# Nanobody substitutions against a transcriptional regulator

The target is a transcriptional regulator.

Target sequence: MNDNEERPVTIITGRVWKRKGGKVEGVHVMLVAPDDDSAVRRALESLAAEGYAEAELDQIGDMDGVPDDEPHLSAYQGALEGEVSIVTFDAPI

Starting nanobody, numbered sequentially along the chain: EVQLVESGGGVVQPGGSLRLSCAASGFTYDVLYEYWYRQAAGIERELIAYISRDGSTDYVDSVKGRFTISRDNSENTMYLQMNSLRAEDTGLYYCARFDFYWDPDRITIRARKHWGQGTLVTVSS

Structure prediction before any mutation:
Amino acid sequence: MNDNEERPVTIITGRVWKRKGGKVEGVHVMLVAPDDDSAVRRALESLAAEGYAEAELDQIGDMDGVPDDEPHLSAYQGALEGEVSIVTFDAPI
Amino acid sequence: EVQLVESGGGVVQPGGSLRLSCAASGFTYDVLYEYWYRQAAGIERELIAYISRDGSTDYVDSVKGRFTISRDNSENTMYLQMNSLRAEDTGLYYCARFDFYWDPDRITIRARKHWGQGTLVTVSS
Repeated sequence: MNDNEERPVTIITGRVWKRKGGKVEGVHVMLVAPDDDSAVRRALESLAAEGYAEAELDQIGDMDGVPDDEPHLSAYQGALEGEVSIVTFDAPI
Repeated sequence: EVQLVESGGGVVQPGGSLRLSCAASGFTYDVLYEYWYRQAAGIERELIAYISRDGSTDYVDSVKGRFTISRDNSENTMYLQMNSLRAEDTGLYYCARFDFYWDPDRITIRARKHWGQGTLVTVSS
């Protein structure tokens, strides 16, 4: 029985670029990891694999619950299943 | 502060060999991937080989068995050994590297792909 083994999904936020000097995108990376250092490394590995040339990651924290809306709902579910979920959006800048 | 400099390019006959070097300076130690790309005239730069932090390597089919990527961490240098060269291998060869570092005064992590200037390889009779 694993009633005390729930792990929070870690969310890492920041900005990404597909090429130097190109359009900036906001990013949320969601995953389950044992500590912040491993979360950051896995997030960066996934961003590199997706072809991003640059990232600036500003915040890391635990999600307090299941998101209400897509795309974050599906990203959260993927993270619980062991995936590194990447959500991008137009940055306010 | 990250600088990548390629060397070892030149003119070689078909069937010949060249060894390219990519020397790195001013680096953090948190390297994720190192790459070789090539660019023929009029074509977008294409990835041909990479080596990951754990030493795993992969190649595009057109160079598999002929090219070998390797790394010497003590010299902070990556290599591309190119054997059995063909005319179609002619192009400008770039090294690239994806790494990251922690901002000293913040939680901010900065990651960036860095590029060398390229070294020209010409395979011609």

All structures and binding outcomes here are computed predictions, and none has been checked by experiment.

## Design 1: L32V

Is predicted binding to the target enhanced by the binder substitution L32V?

Yes, it is enhanced over the starting nanobody. In CDR1, leucine rests against target L44, while the shorter valine meets both L44 and E45 on that helix. Elsewhere, binder F98 trades target A53 for L44, and binder T108 gains a hydrogen bond to the backbone of target L57. A compact side chain may let the loops settle more closely. This design becomes the reference, the best so far, on which further substitutions are made and judged.

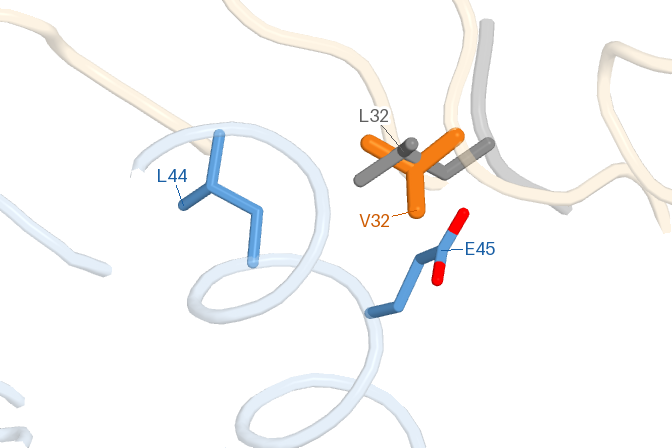
L32V beside target L44 and E45, with the old side chain gray, the new one orange and target residues blue. These views use one predicted model apiece and draw its polar contacts as dashes; the text goes by what most predictions agree on, which may be fewer bonds.

## Design 2: T108R

Is the T108R variant predicted to be the better binder here?

No, it is predicted to be far worse. In CDR3, T108 hydrogen-bonds to target D58 and the backbone of target L57. With arginine, no reliable bound arrangement emerges. Its charge might seem to suit this acidic strand, but it is probably too long to replace threonine's close-range hydroxyl. The reference keeps T108.

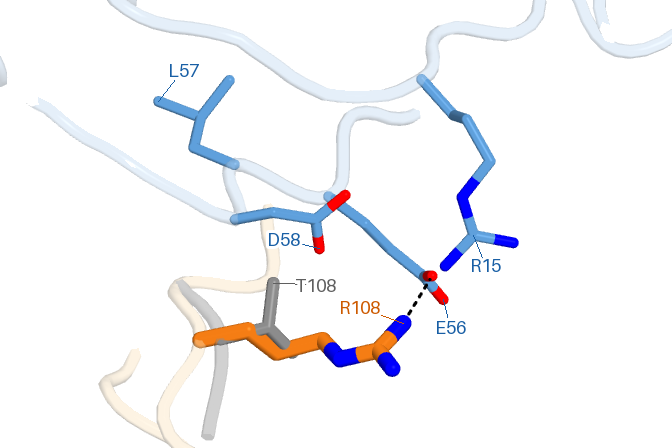
T108R with target R15, E56, L57 and D58.

## Design 3: T108W and K113W

Would the variant with T108W and K113W bind more weakly than the reference, or more strongly?

Much more weakly, the prediction says. Binder T108 supplies hydrogen bonds, while K113, also in CDR3, lies against target A53 and pairs with its backbone. With both tryptophans, the nanobody cannot be placed with confidence. Bulky rings may crowd the target strand, though neither substitution can be blamed alone, and neither is kept.

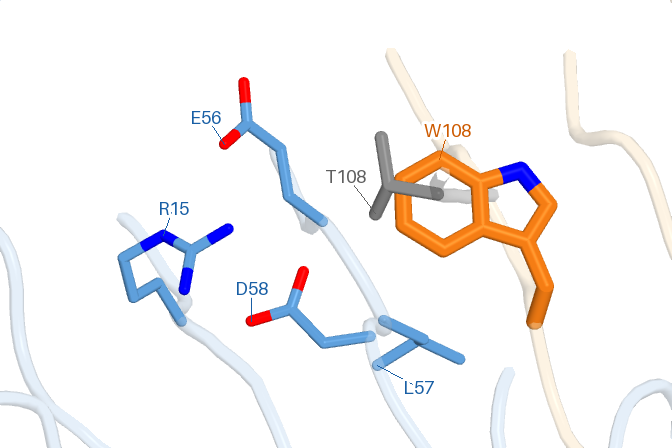
T108W laid onto the reference pose, near target R15, E56, L57 and D58.

## Design 4: V32R and R106Y

Do V32R and R106Y together weaken or strengthen the binder's modelled grip?

They weaken it greatly. Binder V32 sits against target L44 and E45, whereas R106 in CDR3 has no consistent partner. The variant finds no convincing fit. A long, charged arginine may suit valine's snug site poorly, but its effect cannot be separated from the tyrosine's. The reference stands.

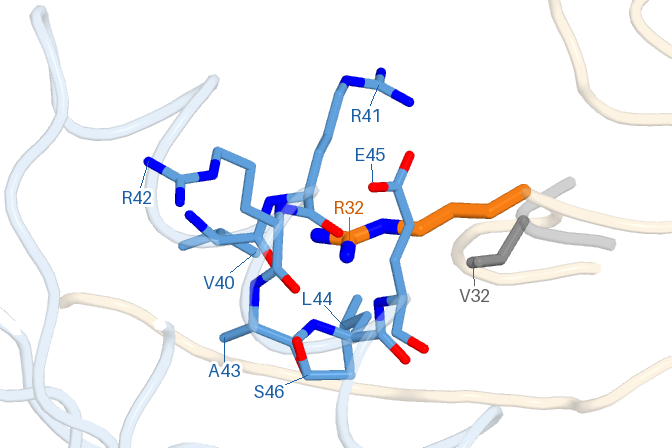
V32R laid onto the reference pose, beside target V40 through S46.

## Design 5: V32T

True or false: V32T would boost the binder's predicted affinity.

False; predicted affinity falls sharply. Threonine has nearly valine's shape, yet the contacts with target L44 and E45 give way to an uncertain placement. Since a hydroxyl replaces a methyl group, the position probably needs a nonpolar surface as well as a compact one. V32 stays.

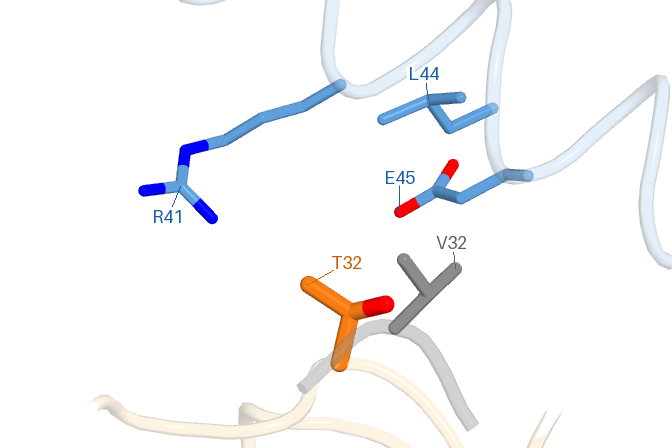
V32T laid onto the reference pose, with target R41, L44 and E45.

## Design 6: R112D

Is the effect of R112D on computed affinity enhancing, neutral or detrimental?

Strongly detrimental. In CDR3, R112 lies along target E54 and forms a salt bridge with it. Aspartate leaves no dependable complex, plausibly because it puts a negative charge beside that glutamate and turns attraction into repulsion. R112 is retained.

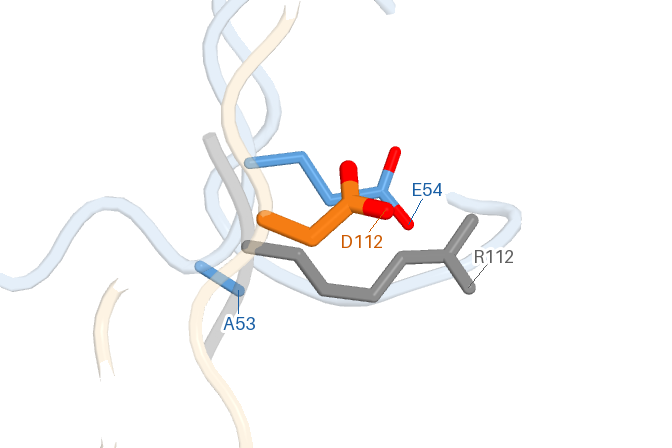
R112D with target A53 and E54.

## Design 7: F100I

Is predicted binding enhanced by F100I?

No, it is greatly diminished. The CDR3 phenylalanine leans on target R41 and L44, and the isoleucine variant has no well-defined binding position. Hydrophobicity alone seems insufficient, and a broad ring may be needed to reach and cover the helix. The reference is unchanged.

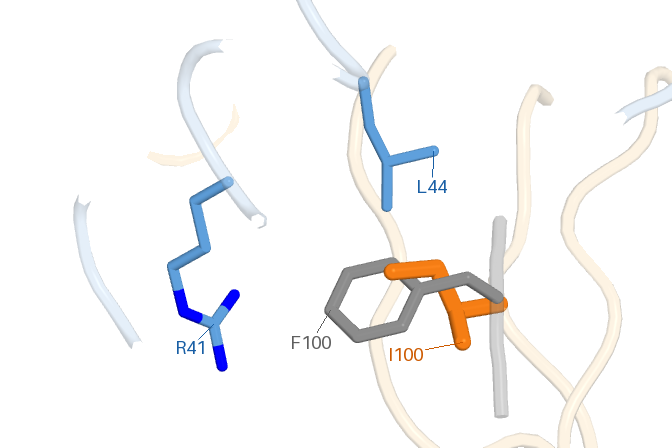
F100I laid onto the reference pose, beside target R41 and L44.

## Design 8: R53S and F100W

Is the variant with R53S and F100W predicted to be the better binder?

Yes, it is predicted to be better. Binder R53, in CDR2, presses against the like-charged target R41, whereas serine only grazes target E45. Binder W100 keeps phenylalanine's contact with target L44 but not with R41. Also lost are the salt bridge from binder D30 to target R41, and the packing of binder F98 and R110 against target L44 and E56, respectively.

Relief of charge repulsion and a larger ring may together outweigh those losses, though this design cannot divide the credit. Both substitutions enter the reference.

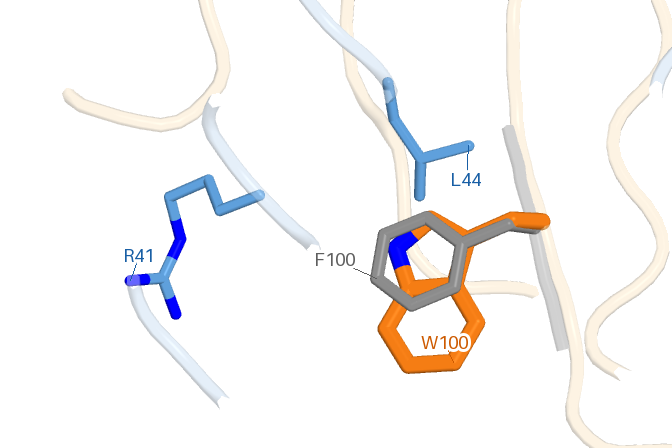
F100W with target R41 and L44.

## Design 9: K113N

Would the K113N variant bind more weakly than the reference, or more strongly?

It is expected to bind far more weakly. Binder K113 shares a backbone hydrogen bond with target A53. Asparagine could in principle do the same, yet it yields no trustworthy complex, so the contacts do not explain the loss. K113 stays.

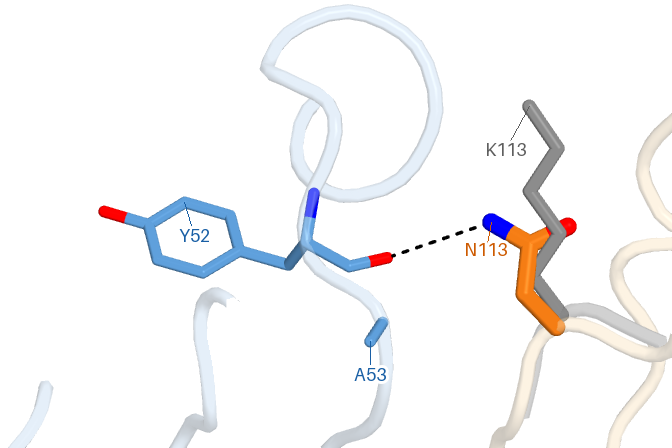
K113N with target Y52 and A53.

## Design 10: I109L

Does I109L weaken or strengthen the predicted grip on the target?

It weakens it severely. In CDR3, I109 touches target V40 and pairs with the backbone of target L57. Leucine is the same size but leaves the binding mode unresolved. It branches farther from the backbone, which may spoil the fit or favor a strand shape less. I109 is kept.

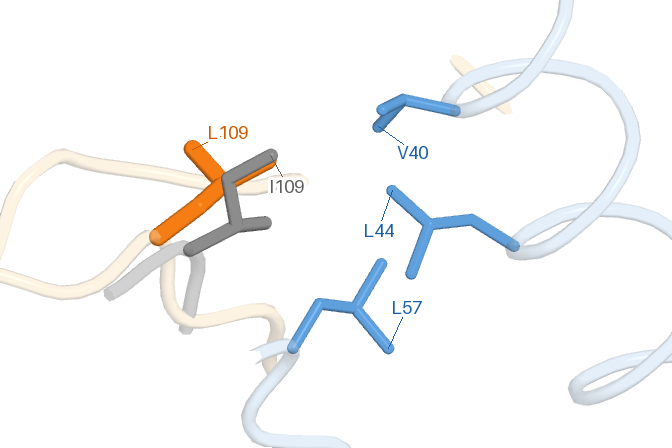
I109L with target V40, L44 and L57.

## Design 11: I109V

True or false: I109V would raise the modelled affinity.

False; modelled affinity drops steeply. Valine preserves the contact with target V40 and the backbone bond to target L57, and it also packs against L57. Binder R112 now comes near the like-charged target K20. That repulsion or the smaller side chain may matter, but the contacts do not readily explain so large a drop. The reference keeps isoleucine.

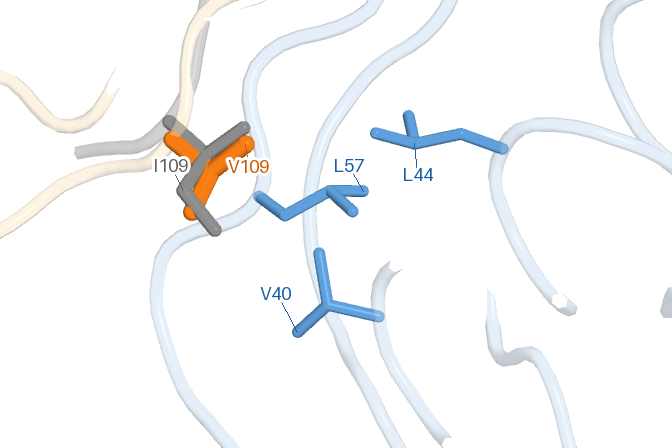
I109V with target V40, L44 and L57.

## Design 12: A111H and R112L

Are A111H and R112L together enhancing, neutral or detrimental to predicted affinity?

Highly detrimental. In CDR3, A111 pairs with the backbone of target A55, and R112 forms its salt bridge with target E54. The variant has no credible docked position. Leucine cannot make that bridge and histidine may crowd the strand pairing, so either could be responsible. Neither is carried forward.

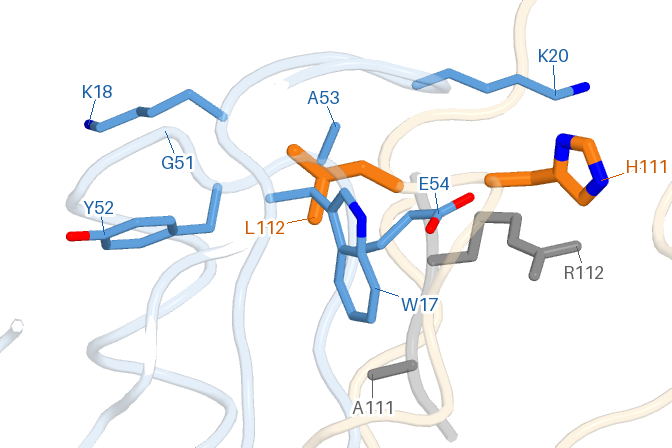
A111H and R112L laid onto the reference pose, near target W17, K18, K20 and G51 through E54.

## Design 13: R110S

Is computed binding enhanced by R110S?

No, it is much diminished. R110, in CDR3, forms a salt bridge with target E56, and with serine the nanobody's placement becomes doubtful. A short, neutral side chain presumably lacks the reach and charge that this acidic strand favors. R110 remains.

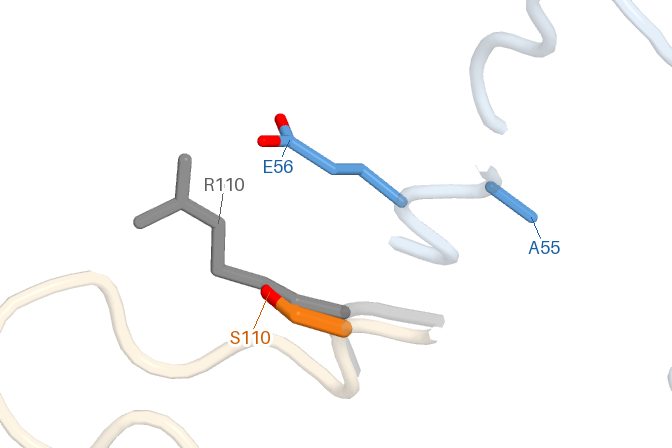
R110S with target A55 and E56.

## Design 14: V32K and Y35M

Is the variant with V32K and Y35M predicted to bind better?

No, it is predicted to bind far worse. In CDR1, V32 meets target L44 and E45, while Y35 only brushes target A48. No clear interface emerges after the substitutions. Lysine would go against the apparent nonpolar preference at binder position 32, although methionine may contribute too. The reference stands.

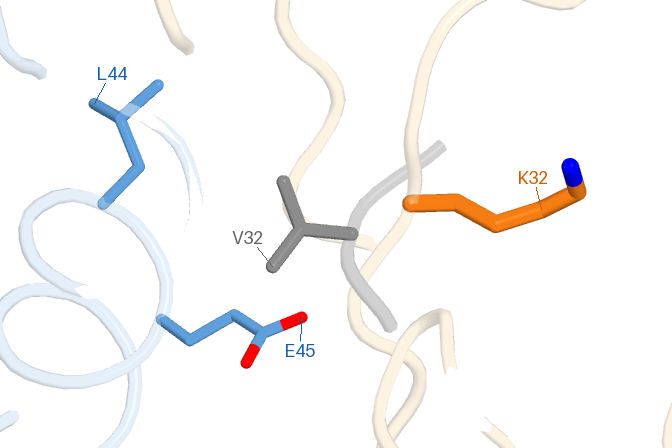
V32K with target L44 and E45.

## Design 15: T108S

Would the T108S variant bind more weakly than the reference, or more strongly?

More strongly, by prediction. Threonine hydrogen-bonds to target D58 and the L57 backbone. Serine instead bonds to target E56 and nestles against E56 and D58. Binder R110 moves its salt bridge from target E56 to E54, and both it and binder R106 now pack against E56. Dropping a methyl while keeping the hydroxyl may give the loop room to rearrange. This design becomes the reference.

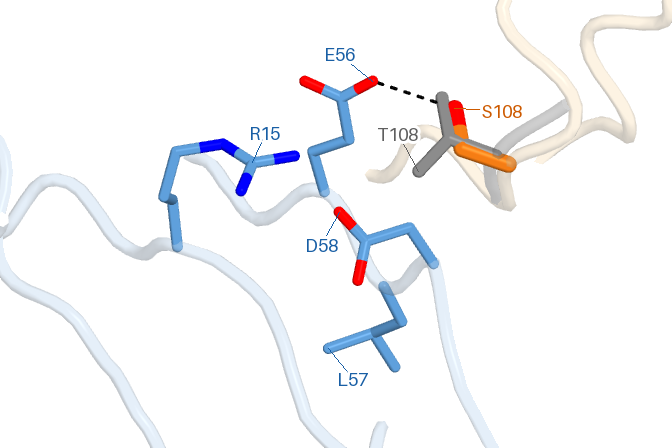
T108S with target R15, E56, L57 and D58.

## Design 16: V32L and A111L

Do V32L and A111L weaken or strengthen the expected grip?

They weaken it greatly. Binder V32 contacts target L44 and E45, and binder A111 bonds to the backbone of target A55. With both enlarged, the complex is no longer reliably defined. Leucine at 32 already trails valine in design 1, and leucine at 111 may push the paired backbones apart, but their shares are unknown. Neither is kept.

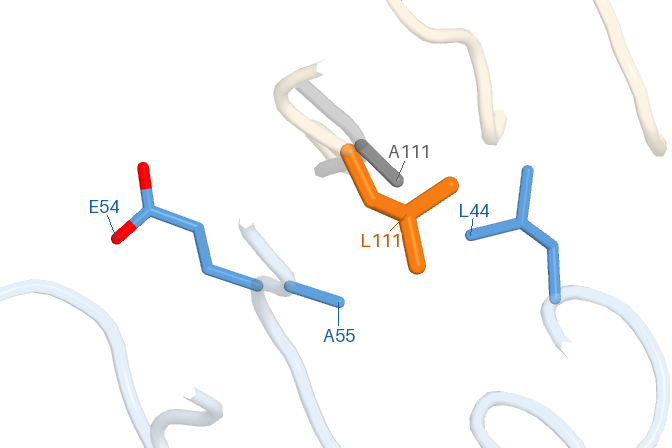
A111L with target L44, E54 and A55.

## Design 17: W100F and S108A

True or false: W100F with S108A would boost predicted affinity.

False; predicted affinity is far lower. Phenylalanine touches target R41 as well as L44, tryptophan's partner. Alanine lacks serine's hydrogen bond to target E56 and only skims target L57 and D58, while binder R106 loses its packing against E56. The smaller ring, the missing hydroxyl or both could account for this. The reference is unchanged.

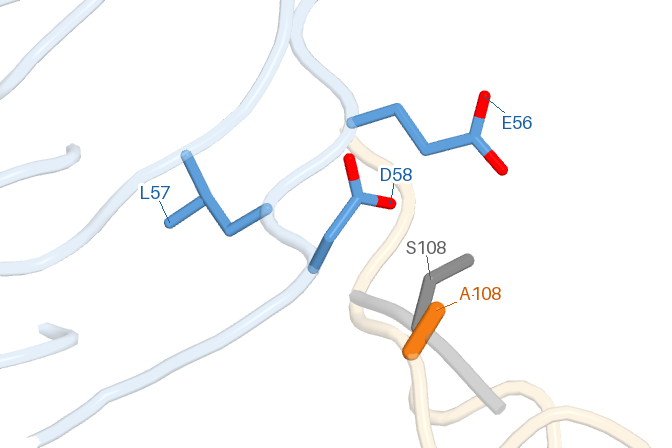
S108A with target E56, L57 and D58.

## Design 18: W100F

Is W100F alone enhancing, neutral or detrimental to computed affinity?

Strongly detrimental. Phenylalanine again adds target R41 to the L44 contact, but binder R106 and S108 lose their packing against target E56 and D58, respectively. Tryptophan's larger ring may help position the rest of CDR3, and it stays. Because W100F suffices for a large loss, design 17 does not establish the cost of S108A.

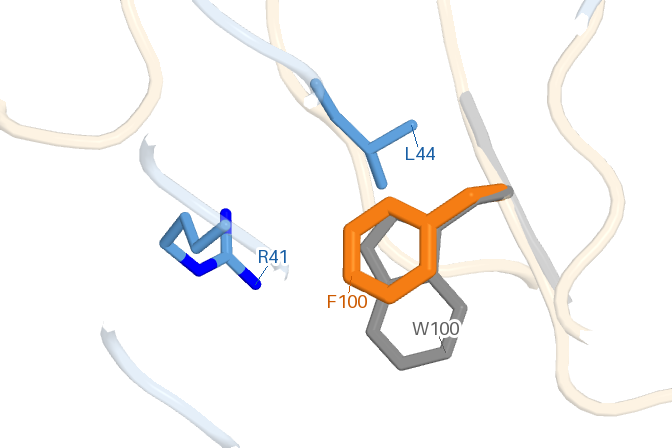
W100F with target R41 and L44.

## Design 19: A111N

Is predicted binding enhanced by A111N?

No, it is sharply diminished. Alanine pairs with the backbone of target A55, whereas asparagine leaves the nanobody without a convincing placement. There is probably little room for a larger, polar group here, which also fits the designs carrying histidine or leucine. A111 is retained.

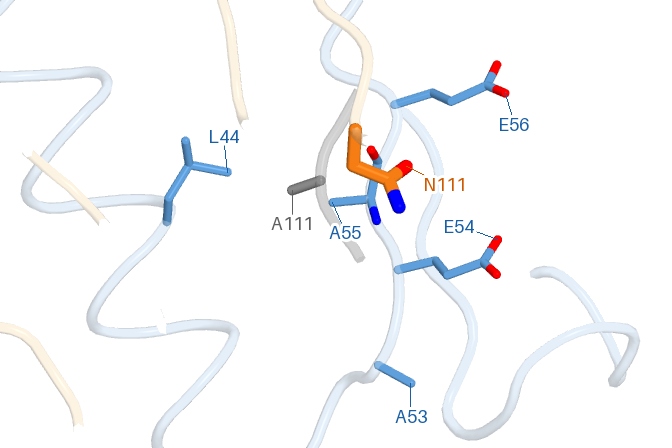
A111N with target L44 and A53 through E56.

## What does this target want from a binder?

The best overall is design 15, which carries L32V, R53S, F100W and T108S. Its interface is confidently modelled, and it is predicted to bind far better than the starting nanobody.

Its sequence: EVQLVESGGGVVQPGGSLRLSCAASGFTYDVVYEYWYRQAAGIERELIAYISSDGSTDYVDSVKGRFTISRDNSENTMYLQMNSLRAEDTGLYYCARFDWYWDPDRISIRARKHWGQGTLVTVSS

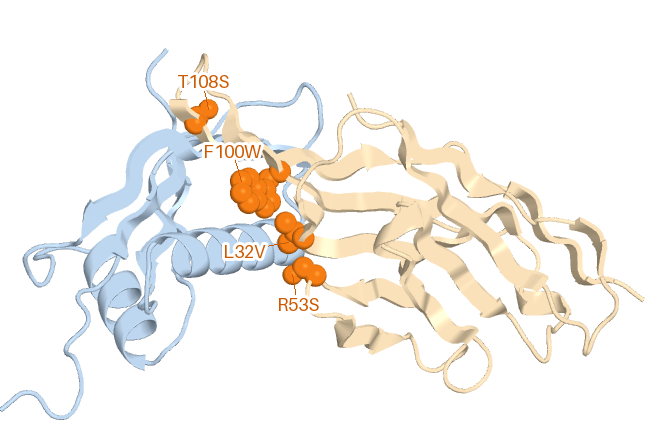
The whole final complex, with the target pale blue, the binder pale orange and side chains that differ from the start as orange spheres.

The predictions favor a CDR3 that runs along the target's strand, with binder I109, A111 and K113 bonding to the backbones of target L57, A55 and A53. Side chains matter here too: isoleucine at 109 against target V40 and L44, a small alanine at 111, and lysine over asparagine at 113. The strand's acidic side chains are best met by positive charge and a small hydroxyl. Binder R110 and R112 form salt bridges with target E54, while binder R106 and S108 engage target E56.

On the target's helix, the predictions favor compact nonpolar and aromatic residues. Binder V32 and W100 cover target L44, and binder Y33 and F98 cover target A48. Serine at binder position 53 avoids a like charge near target R41, though its benefit is never tested alone.

They disfavor polar or long side chains at binder position 32, smaller replacements for W100, bulk at 108 or 111, and loss of the positive charges at 110 and 112. Even conservative substitutions of I109 carry a large predicted cost.